Engineer: The target is a protein adenylyltransferase from Euryarchaeota: MVDPKKNEEIGTYLHKLHEMLPDLKKRYPVSYMGIFGSVVRGEQTSSSDLDILVEFNGTITLLGYARLEEELSQAFGVRVDLVSKNALKPRIGRHILAEVVEA

The starting binder is a nanobody, numbered sequentially along its chain: EVQLVESGGGVVQPGGSLRLSCAASGFLERFNRMYWYRQAAGIERELIASIRRYGIELYVDSVKGRFTISRDNSENTMYLQMNSLRAEDTGLYYCTASPRNGDPPRRGSADYWGQGTLVTVSS

The two are predicted to dock like this:
Amino acid sequence: MVDPKKNEEIGTYLHKLHEMLPDLKKRYPVSYMGIFGSVVRGEQTSSSDLDILVEFNGTITLLGYARLEEELSQAFGVRVDLVSKNALKPRIGRHILAEVVEA
Amino acid sequence: EVQLVESGGGVVQPGGSLRLSCAASGFLERFNRMYWYRQAAGIERELIASIRRYGIELYVDSVKGRFTISRDNSENTMYLQMNSLRAEDTGLYYCTASPRNGDPPRRGSADYWGQGTLVTVSS
């Protein structure tokens, strides 16, 4: 069973990401964001990264990617691990898509 | 503490290839993000490539299509395969990593950088 406090945490993260999305889409070529990984499974610790899946509908540079990731980390107060859906191999992508919760 | 040591640099003709190695003293799979930087004389170090969790590879435009970053956790080594080398690729090449779970990275430089491995592309 998932810890109720950990369920509240993912809800808080999803809500905040949803509120940020309109502004992020104006400044970055982002078409989709969702949360996956330990937070979704209720397995996170105080030192866990927040795994965010992103899809880009345009070109992003390495530096742009790093800026977006740092901006998200600062907004959430935890280290964000930004994962590009566009770059995933199909098998790994299916595993992530099976658990991702869209913001 | 994990230390990263670069090797595999050398002198090569334009159009040639080199494979750089970044050997780790600990378990490489502890790191979500690993990076290659390079530094030409008189210029600040520039980030050129990153390999991340799930095998995601990111490159700056100047090396995209020519360089391939990879890692082999069984050998505790990250690689940079450098093809179609140009004179502008000349410089010292450094690796670095960001550990999982917030463990601070440690490198052999004054703060976080080792000595690097020199790549010289000469006509």

Analyst: All structures and outcomes here are predicted rather than measured, so real binding may differ.

Engineer: In the first trial, does the binder substitution R53Y help, hurt or make no difference?

Analyst: It is predicted to hurt. R53, in CDR2, forms salt bridges with target D51 and D81, and the tyrosine variant cannot be placed reliably. Those acidic strand residues probably need a positive partner.

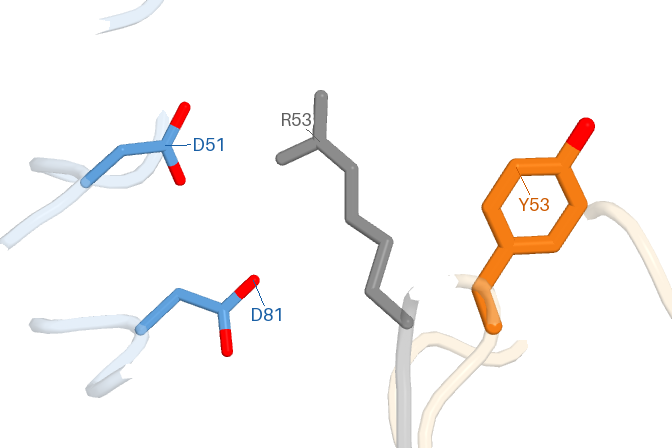
R53Y laid onto the earlier pose, with the old side chain gray, the new one orange, and target D51 and D81 blue. These views use one predicted model apiece and draw its polar contacts as dashes; the text goes by what most predictions agree on, which may be fewer bonds.

Engineer: Does R33D with G102T improve on the starting affinity?

Analyst: No, predicted affinity is poorer. In CDR1, R33 pairs with target E69, while G102 in CDR3 grazes target S47. The new pose is uncertain; aspartate may repel E69, but neither substitution is isolated.

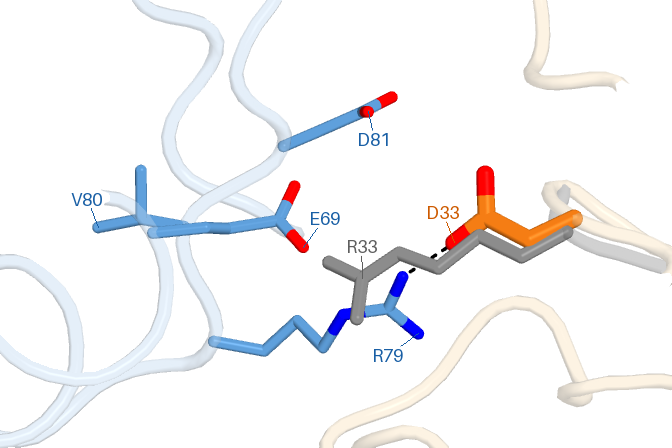
R33D beside target E69, R79, V80 and D81.

Engineer: Is S50D with S98E favourable for binding?

Analyst: Unfavourable, as modelled. S50 in CDR2 brushes target L62, and S98 in CDR3 hydrogen-bonds to target R79. With no dependable pose for the variant, contacts cannot settle the cause.

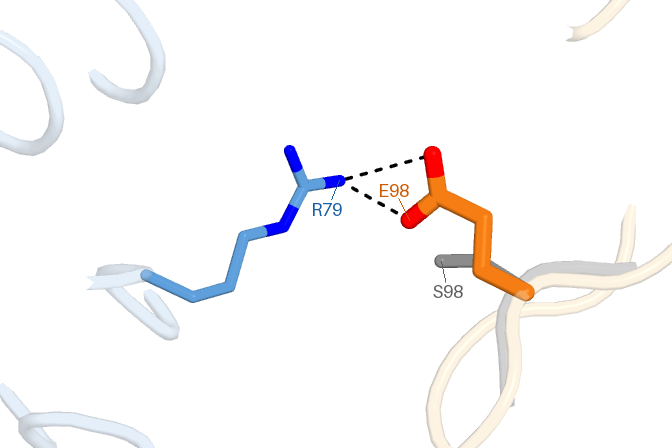
S98E beside target R79.

Engineer: Does binding get better or worse with Y54L and L58Y?

Analyst: Worse, the prediction suggests, with no clear pose. In CDR2, Y54 rests against target V83, L88, I92 and I96, and binder L58 against target L62 and Y65. Reshaping either may spoil a hydrophobic fit.

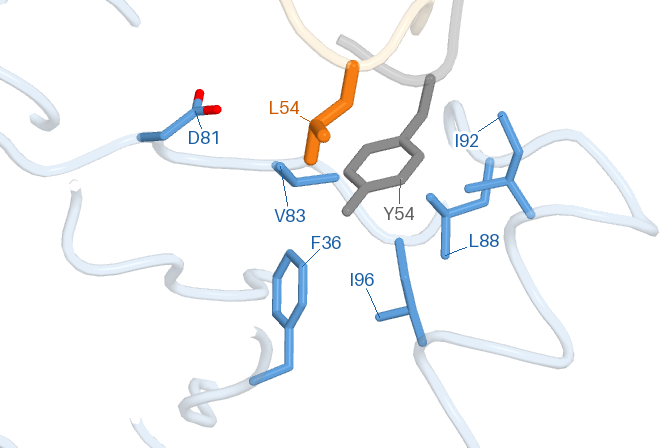
Y54L among target V83, L88, I92 and I96.

Engineer: How do you rate R53K with I56A?

Analyst: It is expected to hurt, and placement becomes uncertain. Lysine keeps the charge but may not span target D51 and D81 as arginine does. Alanine trims a CDR2 side chain that meets target V83 and A87. Either could matter.

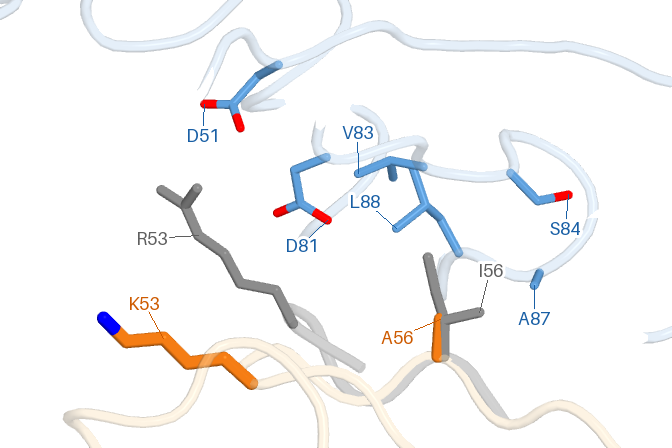
R53K and I56A laid onto the earlier pose, near target D51, D81, V83 and A87.

Engineer: Does S50K with S98R give better affinity?

Analyst: No, computed affinity is poorer. Long, positive side chains replace serines beside the target's hydrophobic L62 and positive R79. Crowding or repulsion is plausible, though no reliable pose emerges. The start remains the best design so far.

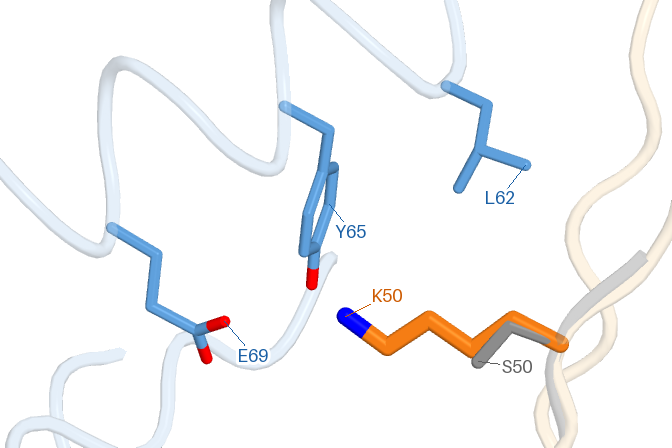
S50K laid onto the earlier pose, near target L62, Y65 and E69.

Engineer: Is R33K with N101G favourable or unfavourable?

Analyst: Favourable in the prediction, so both carry forward. K33 keeps the salt bridge to target E69 without arginine's close approach to positive target R79. Where N101 in CDR3 makes only light contact, the G101 backbone hydrogen-bonds to target D49 and R79. Either gain may offset the costs: binder S98 loses its hydrogen bond, and binder D103 nears the like-charged target E70.

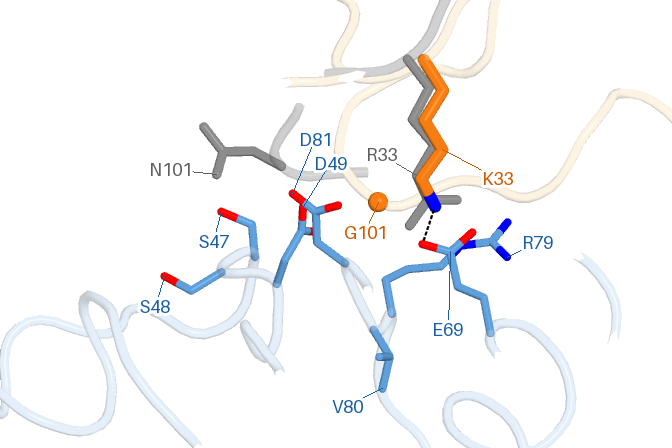
R33K and N101G with target D49, E69 and R79.

Engineer: Does binding strengthen or weaken after adding N32S and D103I?

Analyst: It is predicted to strengthen, and both stay. S32 gives up a CDR1 hydrogen bond to target D49, but I103 in CDR3 removes the negative charge beside target E70, and binder K33 settles against target E69. Relieved repulsion is a plausible cause, though neither substitution is tried alone.

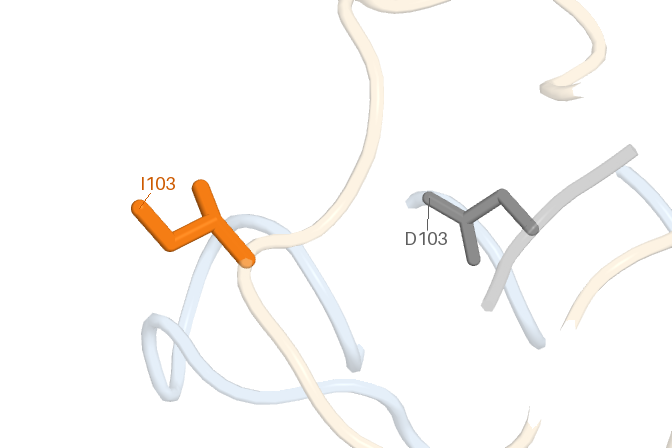
D103I, with the old binder laid onto the new pose.

Engineer: Does I56H help or hurt that design?

Analyst: It helps in the model and is kept. Isoleucine lies against target V83, A87 and L88; histidine meets target Y65 and A87. Its ring may suit the aromatic Y65, although binder Y54 loses contact with target F36.

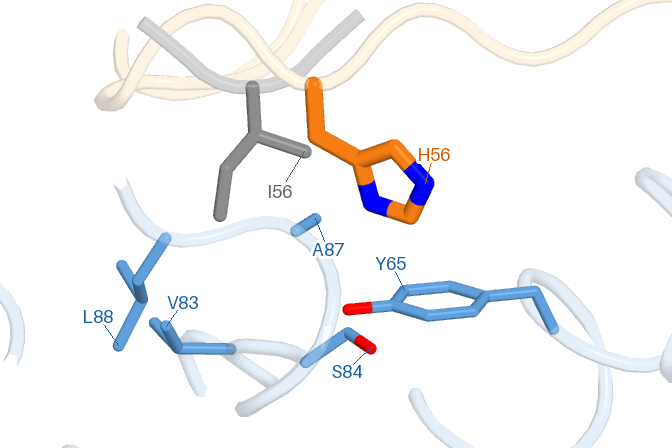
I56H among target Y65, V83, A87 and L88.

Engineer: Does P99W improve affinity over the best design so far?

Analyst: No, predicted affinity is about equal, so proline stays. P99, in CDR3, leans on target R79 and bonds to it through the backbone, whereas tryptophan only skims it. The contacts don't explain why that is tolerated.

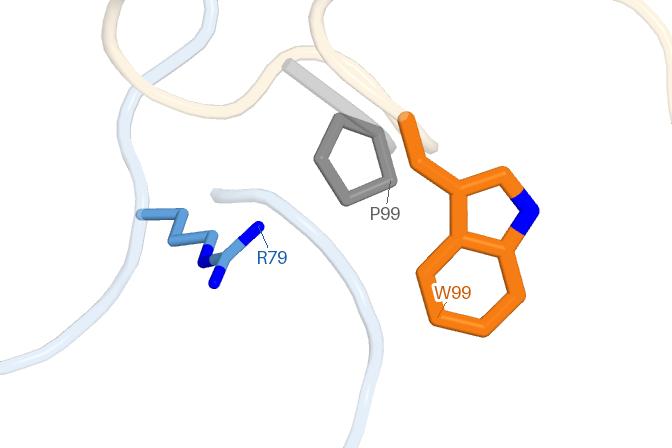
P99W beside target R79.

Engineer: Is K33E favourable for binding?

Analyst: Strongly unfavourable, by prediction. Lysine pairs with target E69 and hydrogen-bonds to the target's V80 backbone. Glutamate gains a salt bridge to target R79 but sits near target E69 and D81, where repulsion probably outweighs that gain.

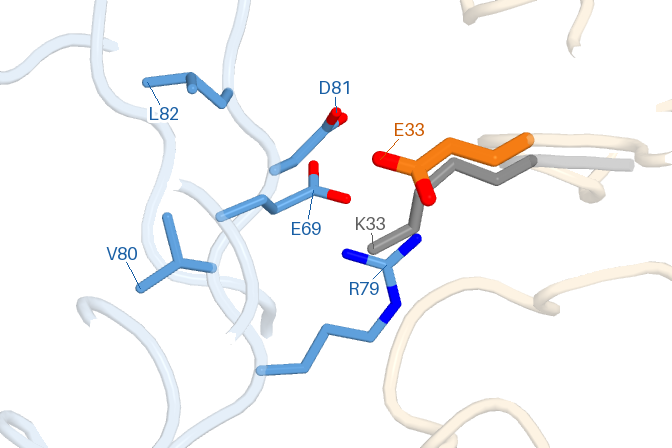
K33E among target E69, R79, V80 and D81.

Engineer: Can you tell me whether binding improves or declines with G102R?

Analyst: Most likely neither, as modelled, so glycine stays. Glycine grazes target S47 and R79, and arginine only brushes R79, suggesting this position contributes little directly.

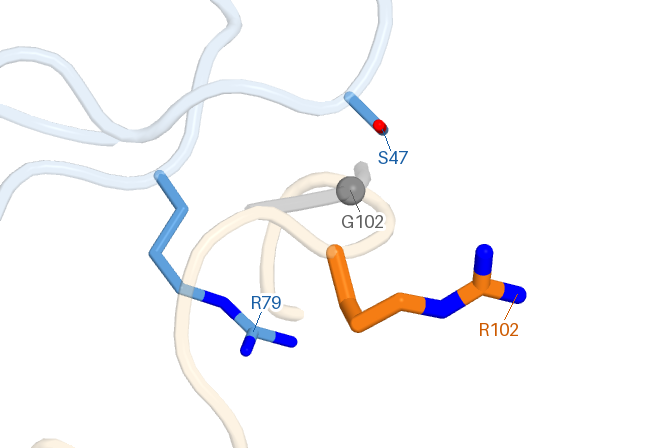
G102R near target S47 and R79.

Engineer: How do you rate S98W, P99W and P104H together?

Analyst: They are predicted to help, and all carry forward. W98 lies against target R79, which serine hardly reaches, and W99 keeps the backbone bond to it. H104 gives up proline's packing against target S73, G77 and V78, while binder R100 gains salt bridges to target D49, D51 and D81. CDR3 seems to rearrange, with no single substitution earning the credit.

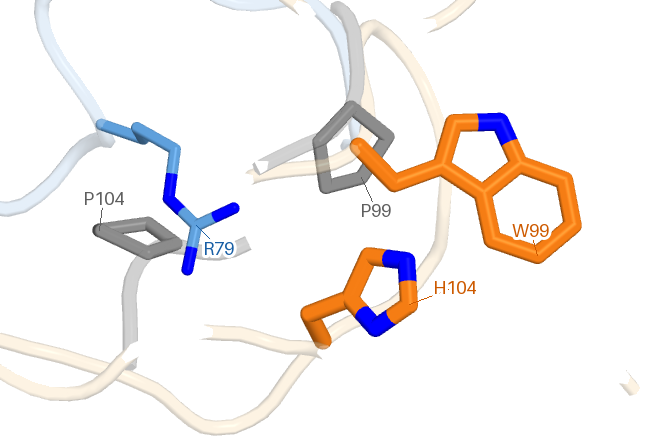
P104H and P99W near target R79, with the old binder laid onto the new pose.

Engineer: Does L58T with G102S raise affinity?

Analyst: No, expected affinity is poorer. T58 keeps contact with target L62 but loses target Y65, while position 102 still grazes target S47. The backbone bond to target R79 passes from binder W99 to S109. Threonine may be too short, though its effect is not isolated.

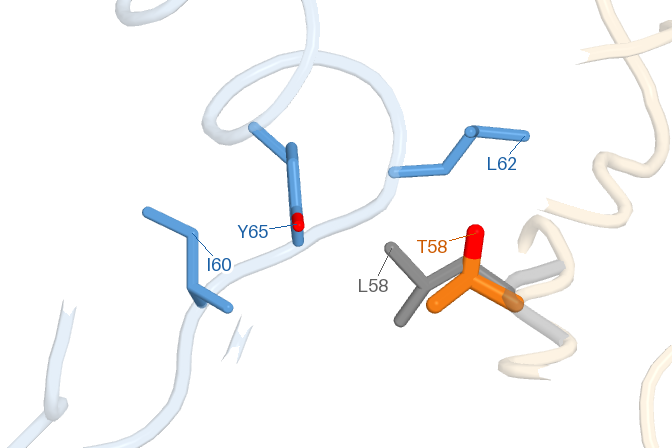
L58T beside target I60, L62 and Y65.

Engineer: Is S32H with G102Q favourable or unfavourable?

Analyst: Very unfavourable, as computed. H32 trades serine's contact with target D81 for a hydrogen bond to target D49, and Q102 skims target E70 and R79 instead of S47. The binder shifts: its R52 loses bonds to target D81 and L82, and its R100 loses target D49. Added bulk may displace it.

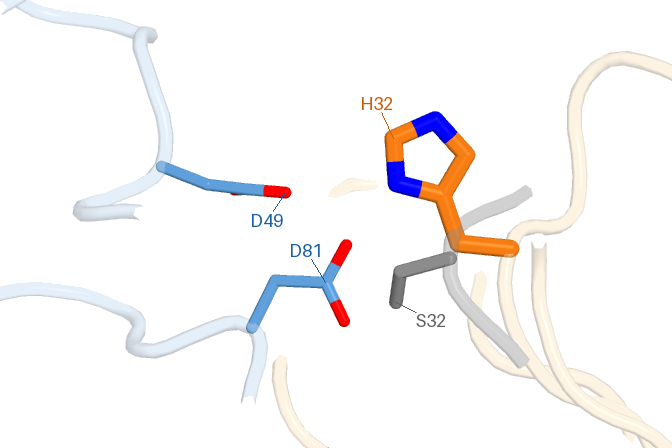
S32H beside target D49 and D81.

Engineer: Does binding get better or worse with L58I and S109D?

Analyst: Worse, the model suggests. I58 still meets target L62 and Y65, and position 109 in CDR3 still brushes target R79. Binder G101 and G108 lose backbone bonds to target S47 and E70, respectively, so the cost may be indirect.

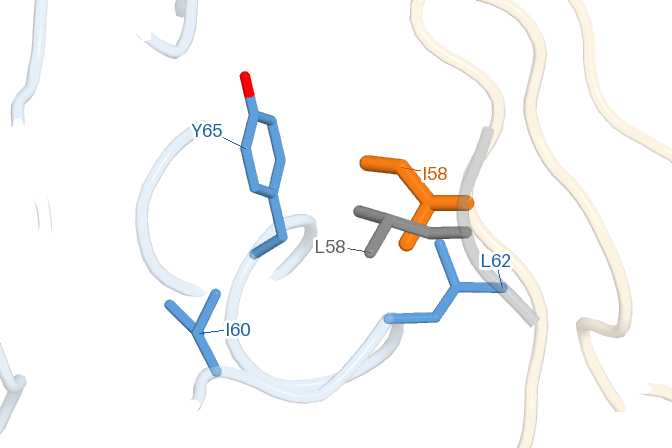
L58I beside target I60, L62 and Y65.

Engineer: Does R100K help, hurt or change nothing?

Analyst: It hurts in the prediction. This CDR3 arginine bridges target D49, D51 and D81, whereas lysine scarcely reaches D49, and the binder's G101 and G108 backbone bonds go too. Arginine's broad guanidinium group probably engages this acidic cluster as charge alone cannot.

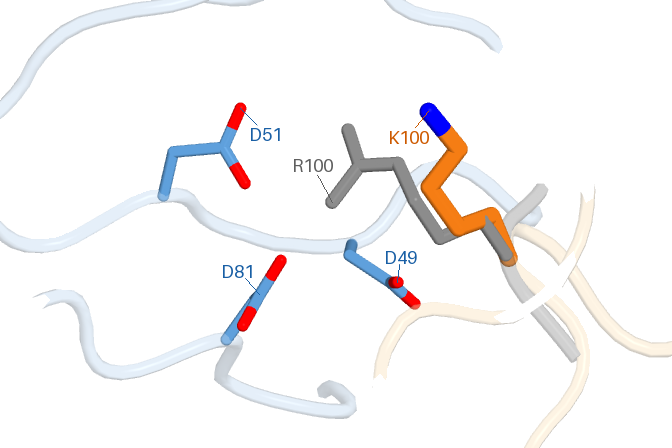
R100K beside target D49, D51 and D81.

Engineer: Do R53H, H104Y and D111L give better affinity?

Analyst: No, predicted affinity is far poorer, with no trustworthy pose. R53 pairs with target D51 and D81, and D111 in CDR3 with target R79, which H104 only grazes. Removing those charged partners is the likely cost.

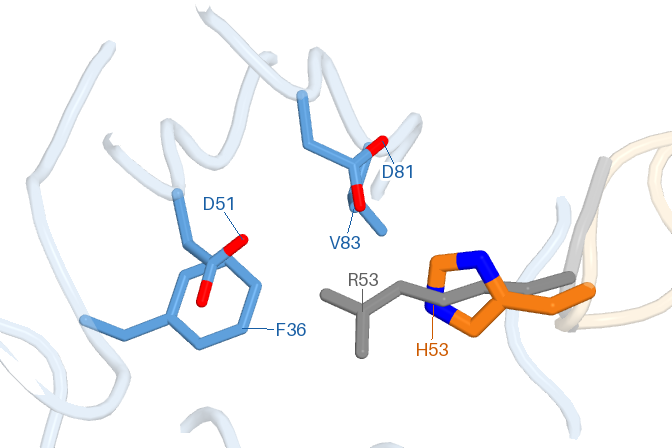
R53H among target F36, D51, D81 and V83.

Engineer: Are S50Y, I103Y and R106Q favourable together?

Analyst: Highly unfavourable, as modelled. The original residues make only glancing contact with target L62, S47 and R79, respectively, and the variant's placement is unresolved. The tyrosines might crowd the interface, but the contacts don't establish that.

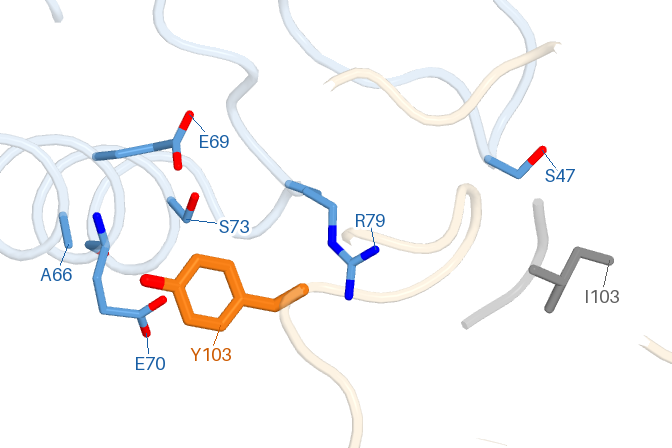
I103Y laid onto the earlier pose, near target S47, E69, E70 and R79.

Engineer: Which design is best overall?

Analyst: The one carrying N32S, R33K, I56H, S98W, P99W, N101G, D103I and P104H, which has a confidently modelled interface and is predicted to bind far better than the start: EVQLVESGGGVVQPGGSLRLSCAASGFLERFSKMYWYRQAAGIERELIASIRRYGHELYVDSVKGRFTISRDNSENTMYLQMNSLRAEDTGLYYCTAWWRGGIHPRRGSADYWGQGTLVTVSS

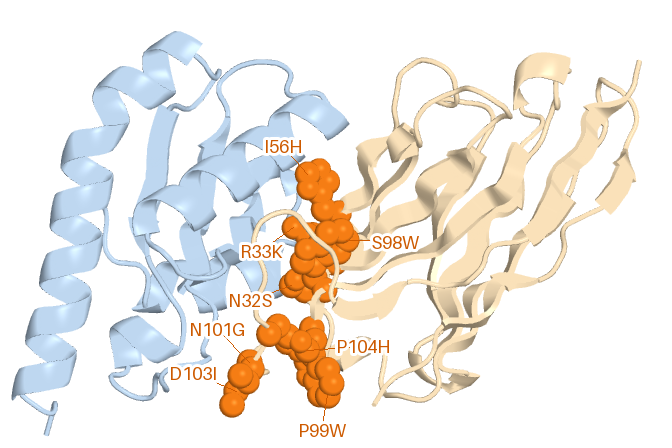
The final complex, with the target pale blue, the binder pale orange and side chains that differ from the start as orange spheres.

Engineer: What does this target want from a binder?

Analyst: The predictions favour positive side chains facing its acidic residues: binder R53 and R100 at the target's D49, D51 and D81 cluster, binder K33 at target E69, and binder R52 spanning target E69 and D81. Target R79 is met by the binder's aromatic W98, acidic D111 and W99 backbone.

They also favour hydrophobic and aromatic packing: binder Y54 against target V83, L88, I92 and I96, binder H56 and L58 against target Y65, and binder L58 with framework L47 and V60 around target L62.

In the binder, they argue against an acid at 33 and against replacing R53 or R100. Less certainly, because those substitutions come in combinations, they disfavour an acid at 103, bulk at 32 or 50, charge at 98, and replacing Y54, L58 or D111.